Client: The target is the UrcA family protein from Sphingomonas.
Target sequence: MLAAIVAAQFTIAVSAPAPGNLSEALYAASVDASGSRLCDRRTGARYAALFNRRYGARIRALTRYHESRYGPDPDFIITTSCRITLAPARELDRNHSRAMDRFDDTLRALERRFGPTDDIR
Starting binder: MKKLKKETAEYKADAIRDEESEAFDELEELFPGDKKARKKIEKKRGEALREYQEFKNNDNVTKEEIRAFISKVDNFLYKRVDIYKKKEKKK

Backbone model:
Amino acid sequence: MLAAIVAAQFTIAVSAPAPGNLSEALYAASVDASGSRLCDRRTGARYAALFNRRYGARIRALTRYHESRYGPDPDFIITTSCRITLAPARELDRNHSRAMDRFDDTLRALERRFGPTDDIR
Amino acid sequence: MKKLKKETAEYKADAIRDEESEAFDELEELFPGDKKARKKIEKKRGEALREYQEFKNNDNVTKEEIRAFISKVDNFLYKRVDIYKKKEKKK
């Protein structure tokens, strides 16, 4: 594995987790579910509100716990731009529901790897 | 380490360029045959490519500058999509 490319610098093996990757991993995993990738402000804001309502507290708890153990994450650069979708509203909502499910799986995995092991359940 | 190394900054600049190129391609698909709209899109694409080169060549780029660059392009995309959707509702 490798150090020169961002993925190589921050993955592992995956490896013993590099401290500081959590915030970037959460951002990257959230872009579809948070609506931040839509070039449609109204729909994007609605999805962001749904995303933050469902996951905001869990994300903050996870990042605060990780920071308490390993120090603040390093800064990272947001590199995504919004994307254009022509799908009908029902299809956008179905795609968003799937993105939320994918994020839910990812958040649970991150909570298992980096969260408190015995306090959650 | 709070500041980016040059190799990391070049990687991030390339990622931003790739994201924007896809977004501009998608935007052009909304306006087939509309020469005025396509000319405006190509002008903005050219501006964004020049800013990408300036960003890539700048060893001292800050997070705020990158965010401003991305926001500038996103705001253009938001506006064009809003125009498209308003035209679609009138049909």
């Amino acid at each position: 594995m490798l150090a020169a490319i961002v993925a190589a610098q921050f993955t592992i093996a995956v490896s013993a987790p590099a401290p500081g990757n959590l915030s970037e991993a959460l951002y990257a995993a959230s872009v579809d579910a948070s609506g931040s990738r839509l070039c449609d402000r109204r729909t994007g804001a609605r999805y962001a509100a749904l995303f933050n309502r469902r996951y905001g507290a869990r994300i903050r708890a996870l990042t605060r716990y990780h920071e308490s153990r390993y120090g603040p994450d390093p800064d990272f650069i947001i590199t995504t731009s919004c994307r254009i979708t022509l799908a009908p509203a029902r299809e956008l909502d179905r795609n968003h529901s799937r993105a939320m499910d994918r994020f839910d799986d990812t958040l649970r995995a991150l909570e298992r790897r980096f969260g408190p092991t015995d306090d959650i359940r | 380490m709070k500041k980016l190394k040059k190799e990391t900054a070049e990687y991030k600049a390339d990622a931003i360029r790739d994201e924007e190129s896809e977004a501009f391609d998608e935007l052009e698909e909304l306006f087939p045959g509309d020469k005025k709209a396509r000319k405006k899109i190509e002008k903005k694409r050219g501006e964004a490519l020049r800013e990408y080169q300036e960003f890539k060549n700048n060893d001292n780029v800050t997070k705020e500058e990158i965010r401003a660059f991305i926001s500038k392009v996103d705001n253009f995309l938001y506006k064009r999509v809003d125009i498209y959707k308003k035209k679609e509702k009138k049909k």

Consultant: Every structure and effect here is computed: a structure prediction model's score for the interface, not a laboratory assay, decides how each edit is labelled.

Client: Take Met1 to Ile, Glu20 to Thr and Tyr84 to Leu on the starting binder. What happens?

Consultant: Computed binding goes down, so the starting binder remains the best design so far. Tyr84, on helix 3, packs against the target's Leu86. Glu20, on helix 1, only grazes the target's Ser81, and Met1 has no lasting contact. The edited binder has no reliably predicted placement, so its new contacts can't be read. Losing the aromatic ring at 84 may matter, but the edits came together.

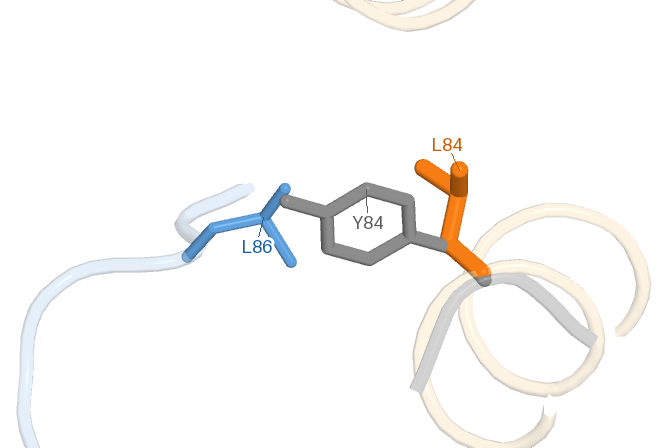
Tyr84 to Leu, with the target's Leu86; the old side chain is gray, the new one orange and the target's residues blue. Only one of the repeated predictions is pictured each time, with dashes for its possible hydrogen bonds; the text follows the consensus of the predictions, so the two can differ.

Client: Next, Ala15 to Leu on helix 1 and Tyr78 to Ile on helix 3?

Consultant: Predicted affinity is essentially unchanged, and the best design so far stays. Ala15 packs on the target's Thr79; Leu15 only grazes Thr79 and Gln9. Tyr78 lies against the target's Cys39, Arg41 and Cys82, and Ile78 keeps the first two. The binder's Asn75 also loses its hydrogen bond to Arg41. Ile is still nonpolar, which may be why much of the packing survives.

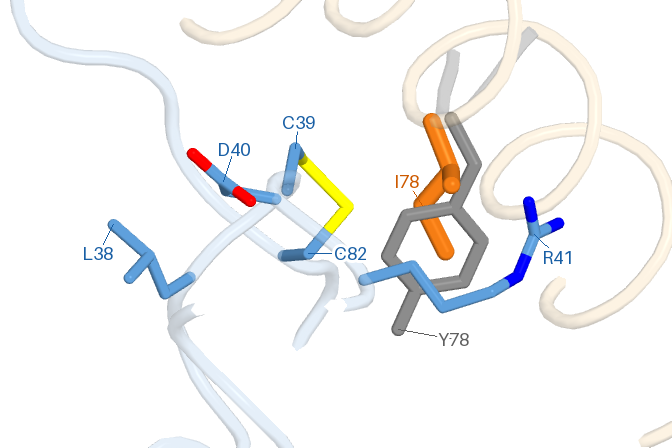
Tyr78 to Ile, with the target's Leu38, Cys39, Asp40, Arg41 and Cys82.

Client: What about Thr8 to Tyr, Tyr84 to Trp and Lys85 to Phe?

Consultant: Computed binding holds level, so nothing is carried forward. Trp84 keeps the packing on the target's Leu86, plausibly because one large aromatic replaces another. Lys85 gives up its salt bridge with the target's Asp40, though Phe85 still packs there. Tyr8, where Thr8 had no steady contact, now brushes the target's Glu24 and Phe76. Elsewhere, the binder's Ile70 loses its packing on Thr79.

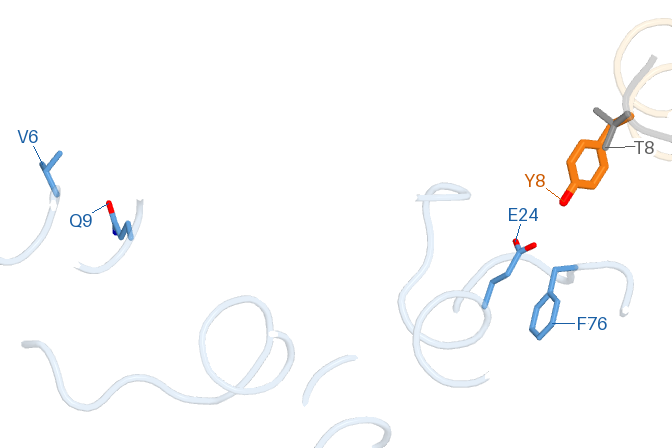
Thr8 to Tyr, with the target's Val6, Gln9, Glu24 and Phe76.

Client: And Ala15 to Gln, Ala23 to Pro and Leu77 to Asn?

Consultant: This combination is expected to reduce affinity, and the best design so far is kept. Before the edits, Ala15 packs on the target's Thr79, Ala23 sits lightly by Cys82 and Ile84, and Leu77 packs on Cys39 and Cys82. Afterwards the model can't place the binder with confidence. Proline tends to disrupt a helix, so Ala23 to Pro is a reasonable suspect, but the round doesn't isolate it.

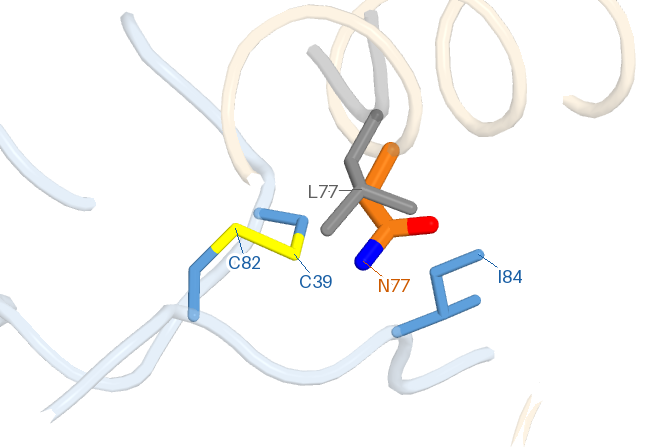
Leu77 to Asn, with the target's Cys39, Cys82 and Ile84.

Client: Try Glu26 to Asp with Val81 to Ile.

Consultant: Computed binding goes down; neither edit is kept. On helix 1, Glu26 forms a salt bridge with the target's Arg83, hydrogen-bonds to the backbone of Ile84 and packs on it. On helix 3, Val81 packs on Cys39 and Ile84. Both replacements are conservative in character, and without a dependable pose the contacts don't explain the drop or say which edit causes it.

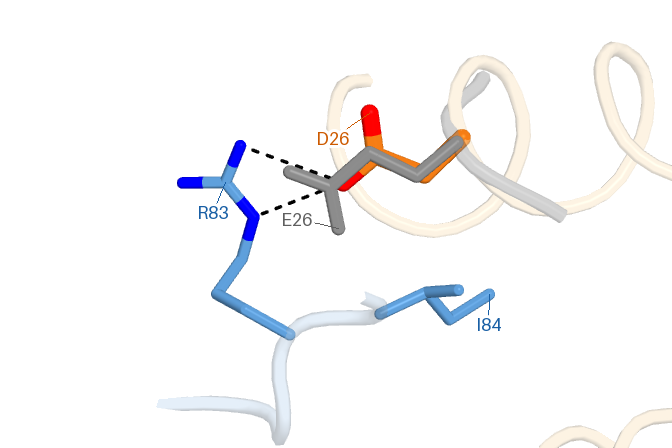
Glu26 to Asp, with the target's Arg83 and Ile84.

Client: Now Arg67 to His and Tyr78 to Ser, both on helix 3?

Consultant: The pair is expected to enhance affinity and becomes the best design so far. Arg67 has no steady target contact, whereas His67 packs on the target's Ile78 and hydrogen-bonds to its backbone. Ser78 gives up Tyr78's packing on Cys39 and Cys82, but hydrogen-bonds to the backbone of Cys39 and to Arg41, which it also packs against. The likely gain is polar pairing at this edge, though the two edits can't be separated.

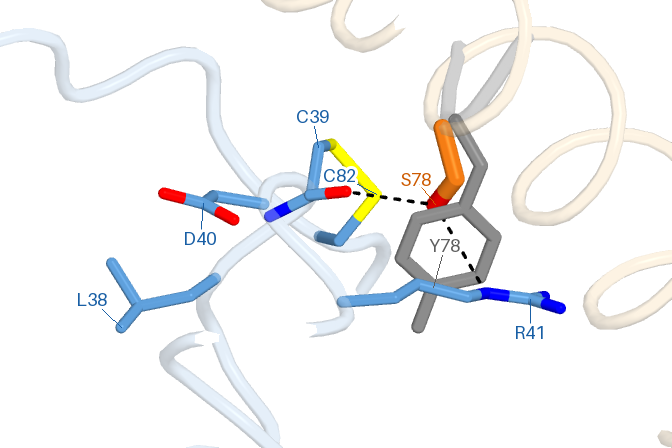
Tyr78 to Ser, with the target's Leu38, Cys39, Asp40, Arg41 and Cys82.

Client: On that design, what do Ala23 to Leu and Tyr84 to Arg do?

Consultant: Computed binding goes down sharply, and the best design so far is unchanged. Ala23 lies lightly beside the target's Cys82 and Ile84, and Tyr84 packs on Leu86. No trustworthy pose emerges for the edited pair. A charged Arg is a poor match for greasy Leu86, which may contribute, but the larger Leu23 could be at fault too.

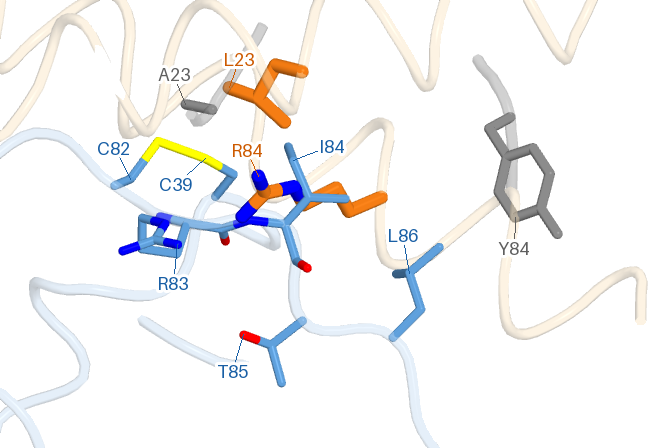
Ala23 to Leu and Tyr84 to Arg, laid onto the earlier design's pose, with the target's Cys39, Cys82, Arg83, Ile84, Thr85 and Leu86.

Client: Leu30 to Ala and Asn75 to Ile?

Consultant: No real change is predicted, so the best design so far stands. Leu30, on helix 1, packs on the target's Ile84 and Leu86; Ala30 merely touches Leu86. On helix 3, Ile75 loses Asn75's hydrogen bond to Arg41 and only skims it. The binder's Leu77 gains packing on Ile84, which may offset some of the loss.

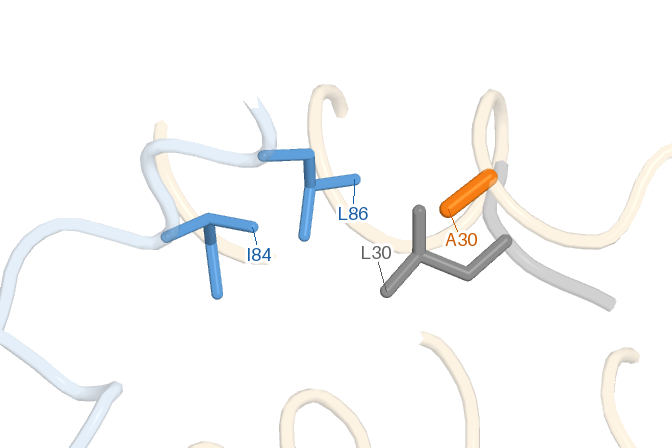
Leu30 to Ala, with the target's Ile84 and Leu86.

Client: Asp74 to Arg, on its own?

Consultant: This single edit is expected to enhance affinity, and it is carried forward. Asp74, on helix 3, packs on the target's Ser81 and Cys82 and hydrogen-bonds to the backbone of Cys82. Arg74 keeps the Cys82 packing but hydrogen-bonds to the backbone of Ser36 instead, perhaps thanks to its longer side chain. There are costs: Ser78 loses its hydrogen bond to Arg41, and the binder's Asp82 now sits near the target's Asp40, like charge beside like.

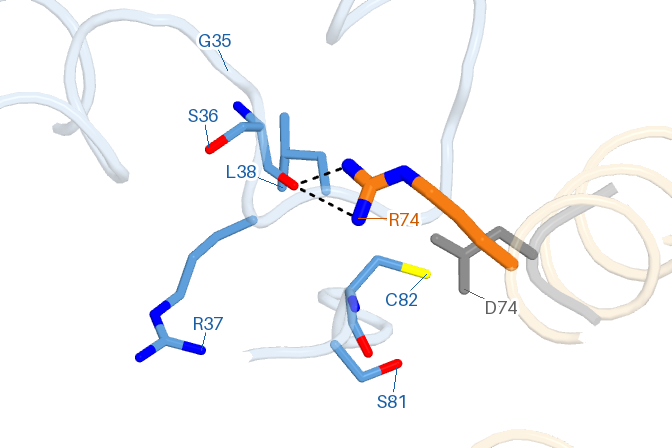
Asp74 to Arg, with the target's Gly35, Ser36, Arg37, Leu38, Ser81 and Cys82.

Client: Then three on helix 1: Lys12 to His, Glu19 to Gln and Glu26 to Asn?

Consultant: Computed binding goes up, and all three edits join the best design so far. His12 packs on the target's Ile77 as well as Thr79. Gln19 trades Glu19's salt bridge with Arg37 for hydrogen bonds to the backbone of Thr79 and Ser81. Asn26 drops the salt bridge with Arg83, yet keeps its hydrogen bond to the backbone of Ile84 and packs on Ile84 and Leu86. Glu22 also loses its contacts with Arg83, while Glu29 gains packing on Leu86 and Leu77 on Ile84. Neutral polar side chains seem to suit this exposed backbone, though no single edit can claim the gain.

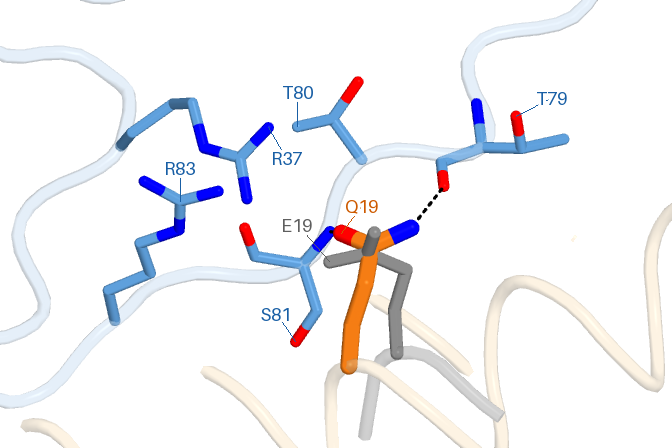
Glu19 to Gln, with the target's Arg37, Thr79, Thr80, Ser81 and Arg83.

Client: Glu20 to Asn, Leu30 to Trp and Asp82 to Glu?

Consultant: The round is expected to reduce affinity, so the best design so far is retained. The contacts don't show why. Asn20 gains a hydrogen bond to the target's Ser81, Trp30 packs on Ile84 and Leu86 just as Leu30 does, and Val81 adds packing on Cys39. Glu82 loses only a faint touch on Arg41.

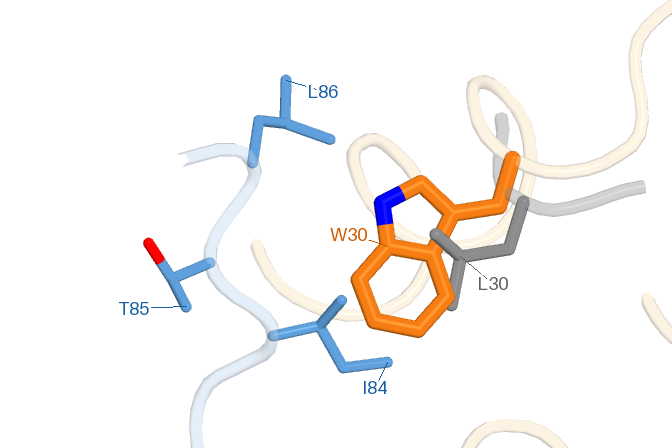
Leu30 to Trp, with the target's Ile84, Thr85 and Leu86.

Client: How do Gln19 to Thr, Glu29 to Tyr and Leu77 to Met fare?

Consultant: Computed binding goes down, and none is adopted. Thr19 loses Gln19's hydrogen bonds to the backbone of Thr79 and Ser81 and makes only light contacts, possibly because it is shorter. Tyr29 still packs on the target's Leu86. Met77 keeps Cys39 and Cys82 but not Ile84. Glu20 gains packing on Ser81, while Ile70 loses Thr79. The blame can't be divided among the edits.

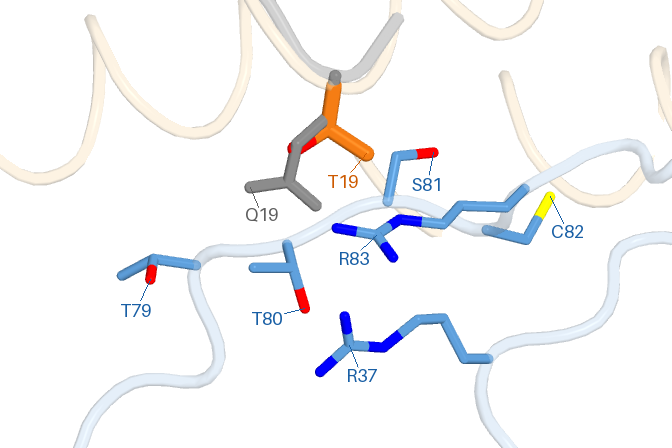
Gln19 to Thr, with the target's Arg37, Thr79, Thr80, Ser81, Cys82 and Arg83.

Client: Leu27 to Ser, Arg74 to Gln and Val81 to Thr?

Consultant: A large drop in affinity is predicted; the best design so far stays. Leu27 packs on the target's Ile84, Val81 on Ile84 and Asp40, and Arg74 on Cys82 with its hydrogen bond to the backbone of Ser36. The edited binder has no clear predicted placement. Two nonpolar side chains facing Ile84 become polar, a plausible but unisolated cause.

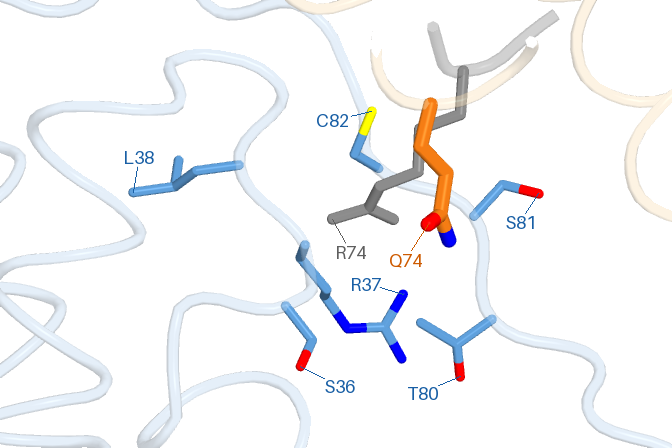
Arg74 to Gln, with the target's Ser36, Arg37, Leu38, Thr80, Ser81 and Cys82.

Client: Asn26 to Phe alone?

Consultant: Computed binding goes down by a wide margin, so Asn26 stays. Phe26 still packs on the target's Ile84 but loses the hydrogen bond to its backbone and the packing on Leu86. Glu29 loses Leu86 and Leu77 loses Ile84 as well. Phe's side chain can't form that hydrogen bond, which probably accounts for part of the fall.

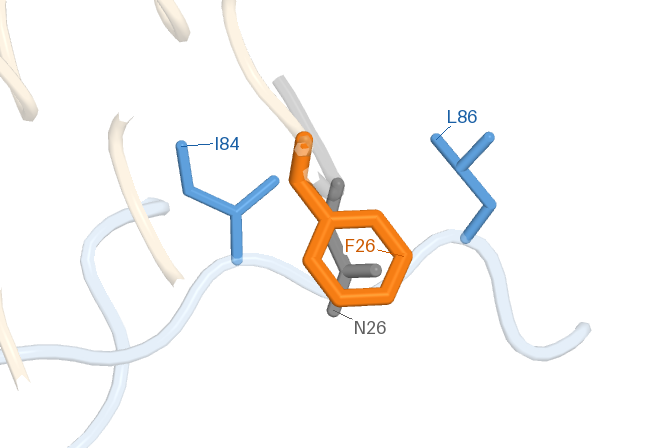
Asn26 to Phe, with the target's Ile84 and Leu86.

Client: And returning Arg74 to Asp, with nothing else altered?

Consultant: Predicted affinity barely moves, and Arg74 remains in the best design so far. Asp74 swaps the hydrogen bond to the backbone of Ser36 for one to the backbone of Cys82, and packs on Ser81 and Cys82. Ile70 gains packing on Ser81, and Ser78 regains its hydrogen bond to Arg41. The two sets of contacts may roughly balance in this context.

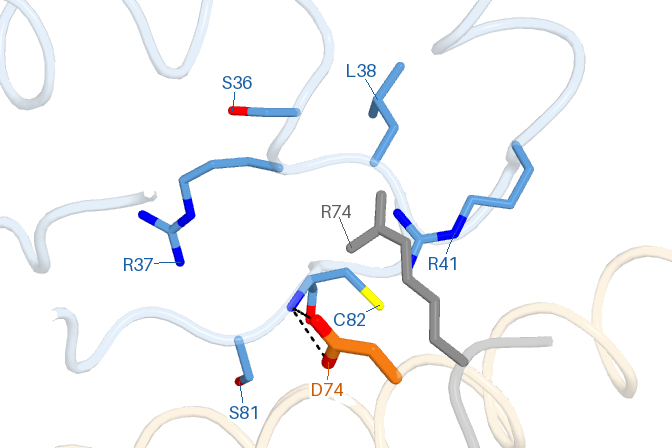
Arg74 to Asp, with the target's Ser36, Arg37, Leu38, Arg41, Ser81 and Cys82.

Client: Phe55 to Leu, His67 to Glu and Lys85 to Asn?

Consultant: Together they are expected to enhance affinity, and they define a new best design so far. Glu67 keeps the hydrogen bond to the backbone of the target's Ile78 but not His67's packing. Asn85 replaces Lys85's salt bridge with Asp40 by a hydrogen bond. Position 55, on helix 2, has no steady target contact before or after. Lys63 adds a hydrogen bond to the backbone of Phe76. That extra bond may help, but the contacts don't single out one edit.

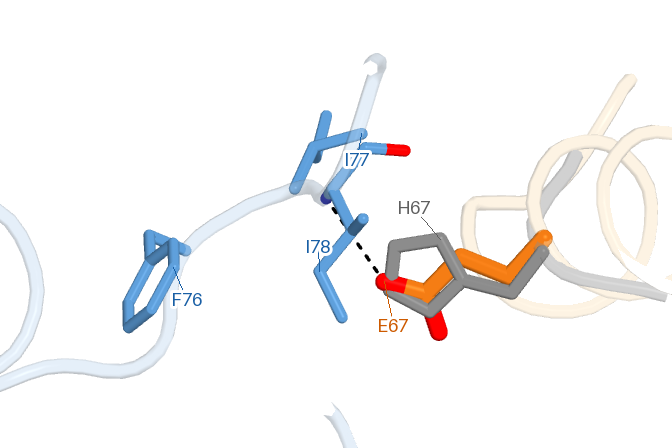
His67 to Glu, with the old binder laid onto the new pose and the target's Phe76, Ile77 and Ile78.

Client: On top of that, Arg74 to Asp, Lys79 to Asp and Lys90 to Ala?

Consultant: Computed binding is about the same, so these edits aren't carried forward. Asp79 forms a salt bridge with the target's Arg41, which Lys79 only brushes; opposite charges fit there. Asp74 again exchanges the backbone of Ser36 for that of Cys82. Position 90 has no steady contact either way. Gln19 gains a hydrogen bond to Ser81, Ile66 packs on Ile77 and Ile70 on Ser81, while Leu4 loses Ile77.

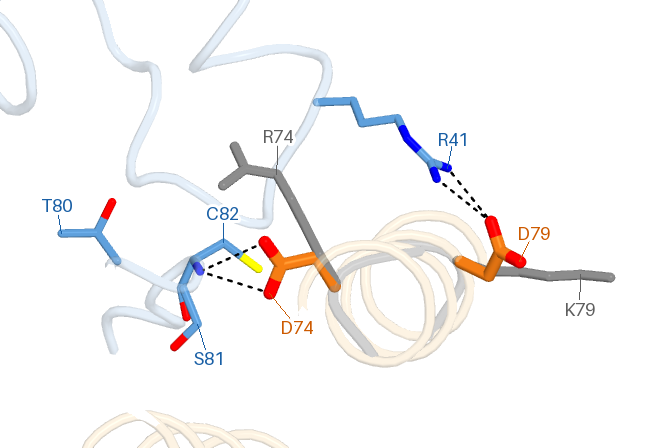
Arg74 to Asp and Lys79 to Asp, with the old binder laid onto the new pose and the target's Arg41, Thr80, Ser81 and Cys82.

Client: Which design is best overall?

Consultant: It is the one completed by Phe55 to Leu, His67 to Glu and Lys85 to Asn, and it also carries His12, Gln19, Asn26, Arg74 and Ser78. Its computed binding is far above the starting binder's.
Final binder: MKKLKKETAEYHADAIRDQESEAFDNLEELFPGDKKARKKIEKKRGEALREYQELKNNDNVTKEEIEAFISKVRNFLSKRVDIYNKKEKKK

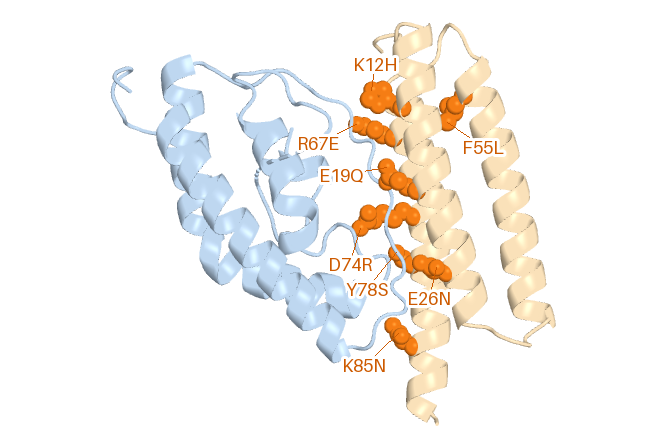
The whole final complex, with the target pale blue, the binder pale orange and the side chains that differ from the start as orange spheres.

Client: What does this target want from a binder?

Consultant: The predictions favor two helices, 1 and 3, that combine nonpolar packing with hydrogen bonds to exposed backbone.

For packing, keep Leu27, Leu30, Leu77 and Val81 near the target's Ile84, with Leu77 also covering Cys39 and Cys82. Polar replacements at 27, 77 and 81 appear only in losing combinations, as do Met77 and Ile81. Position 30 is more forgiving: Ala comes through in a neutral round, while Trp sits in a losing one.

For backbone, use neutral polar side chains at 19 and 26. Asn26 has the clearest support, since Phe alone there costs a great deal. At 67, His and Glu both reach the backbone of Ile78 in improving rounds. Ser78 serves Cys39 and Arg41.

Position 74 depends on context: Arg helps when first introduced, yet Asp later does about as well. Gln74 appears only in a sharply losing combination.

For charge, Lys63 suits the target's Asp75, and Asn85 can hydrogen-bond to Asp40. An acid at 79 can pair with Arg41, without a predicted net gain.

Be wary of Pro or Leu at 23 and of Leu or Arg at 84; each belongs to a losing combination, so the warning is tentative. Above all, don't judge by contact alone: the round with Trp30 keeps its packing and still loses predicted affinity.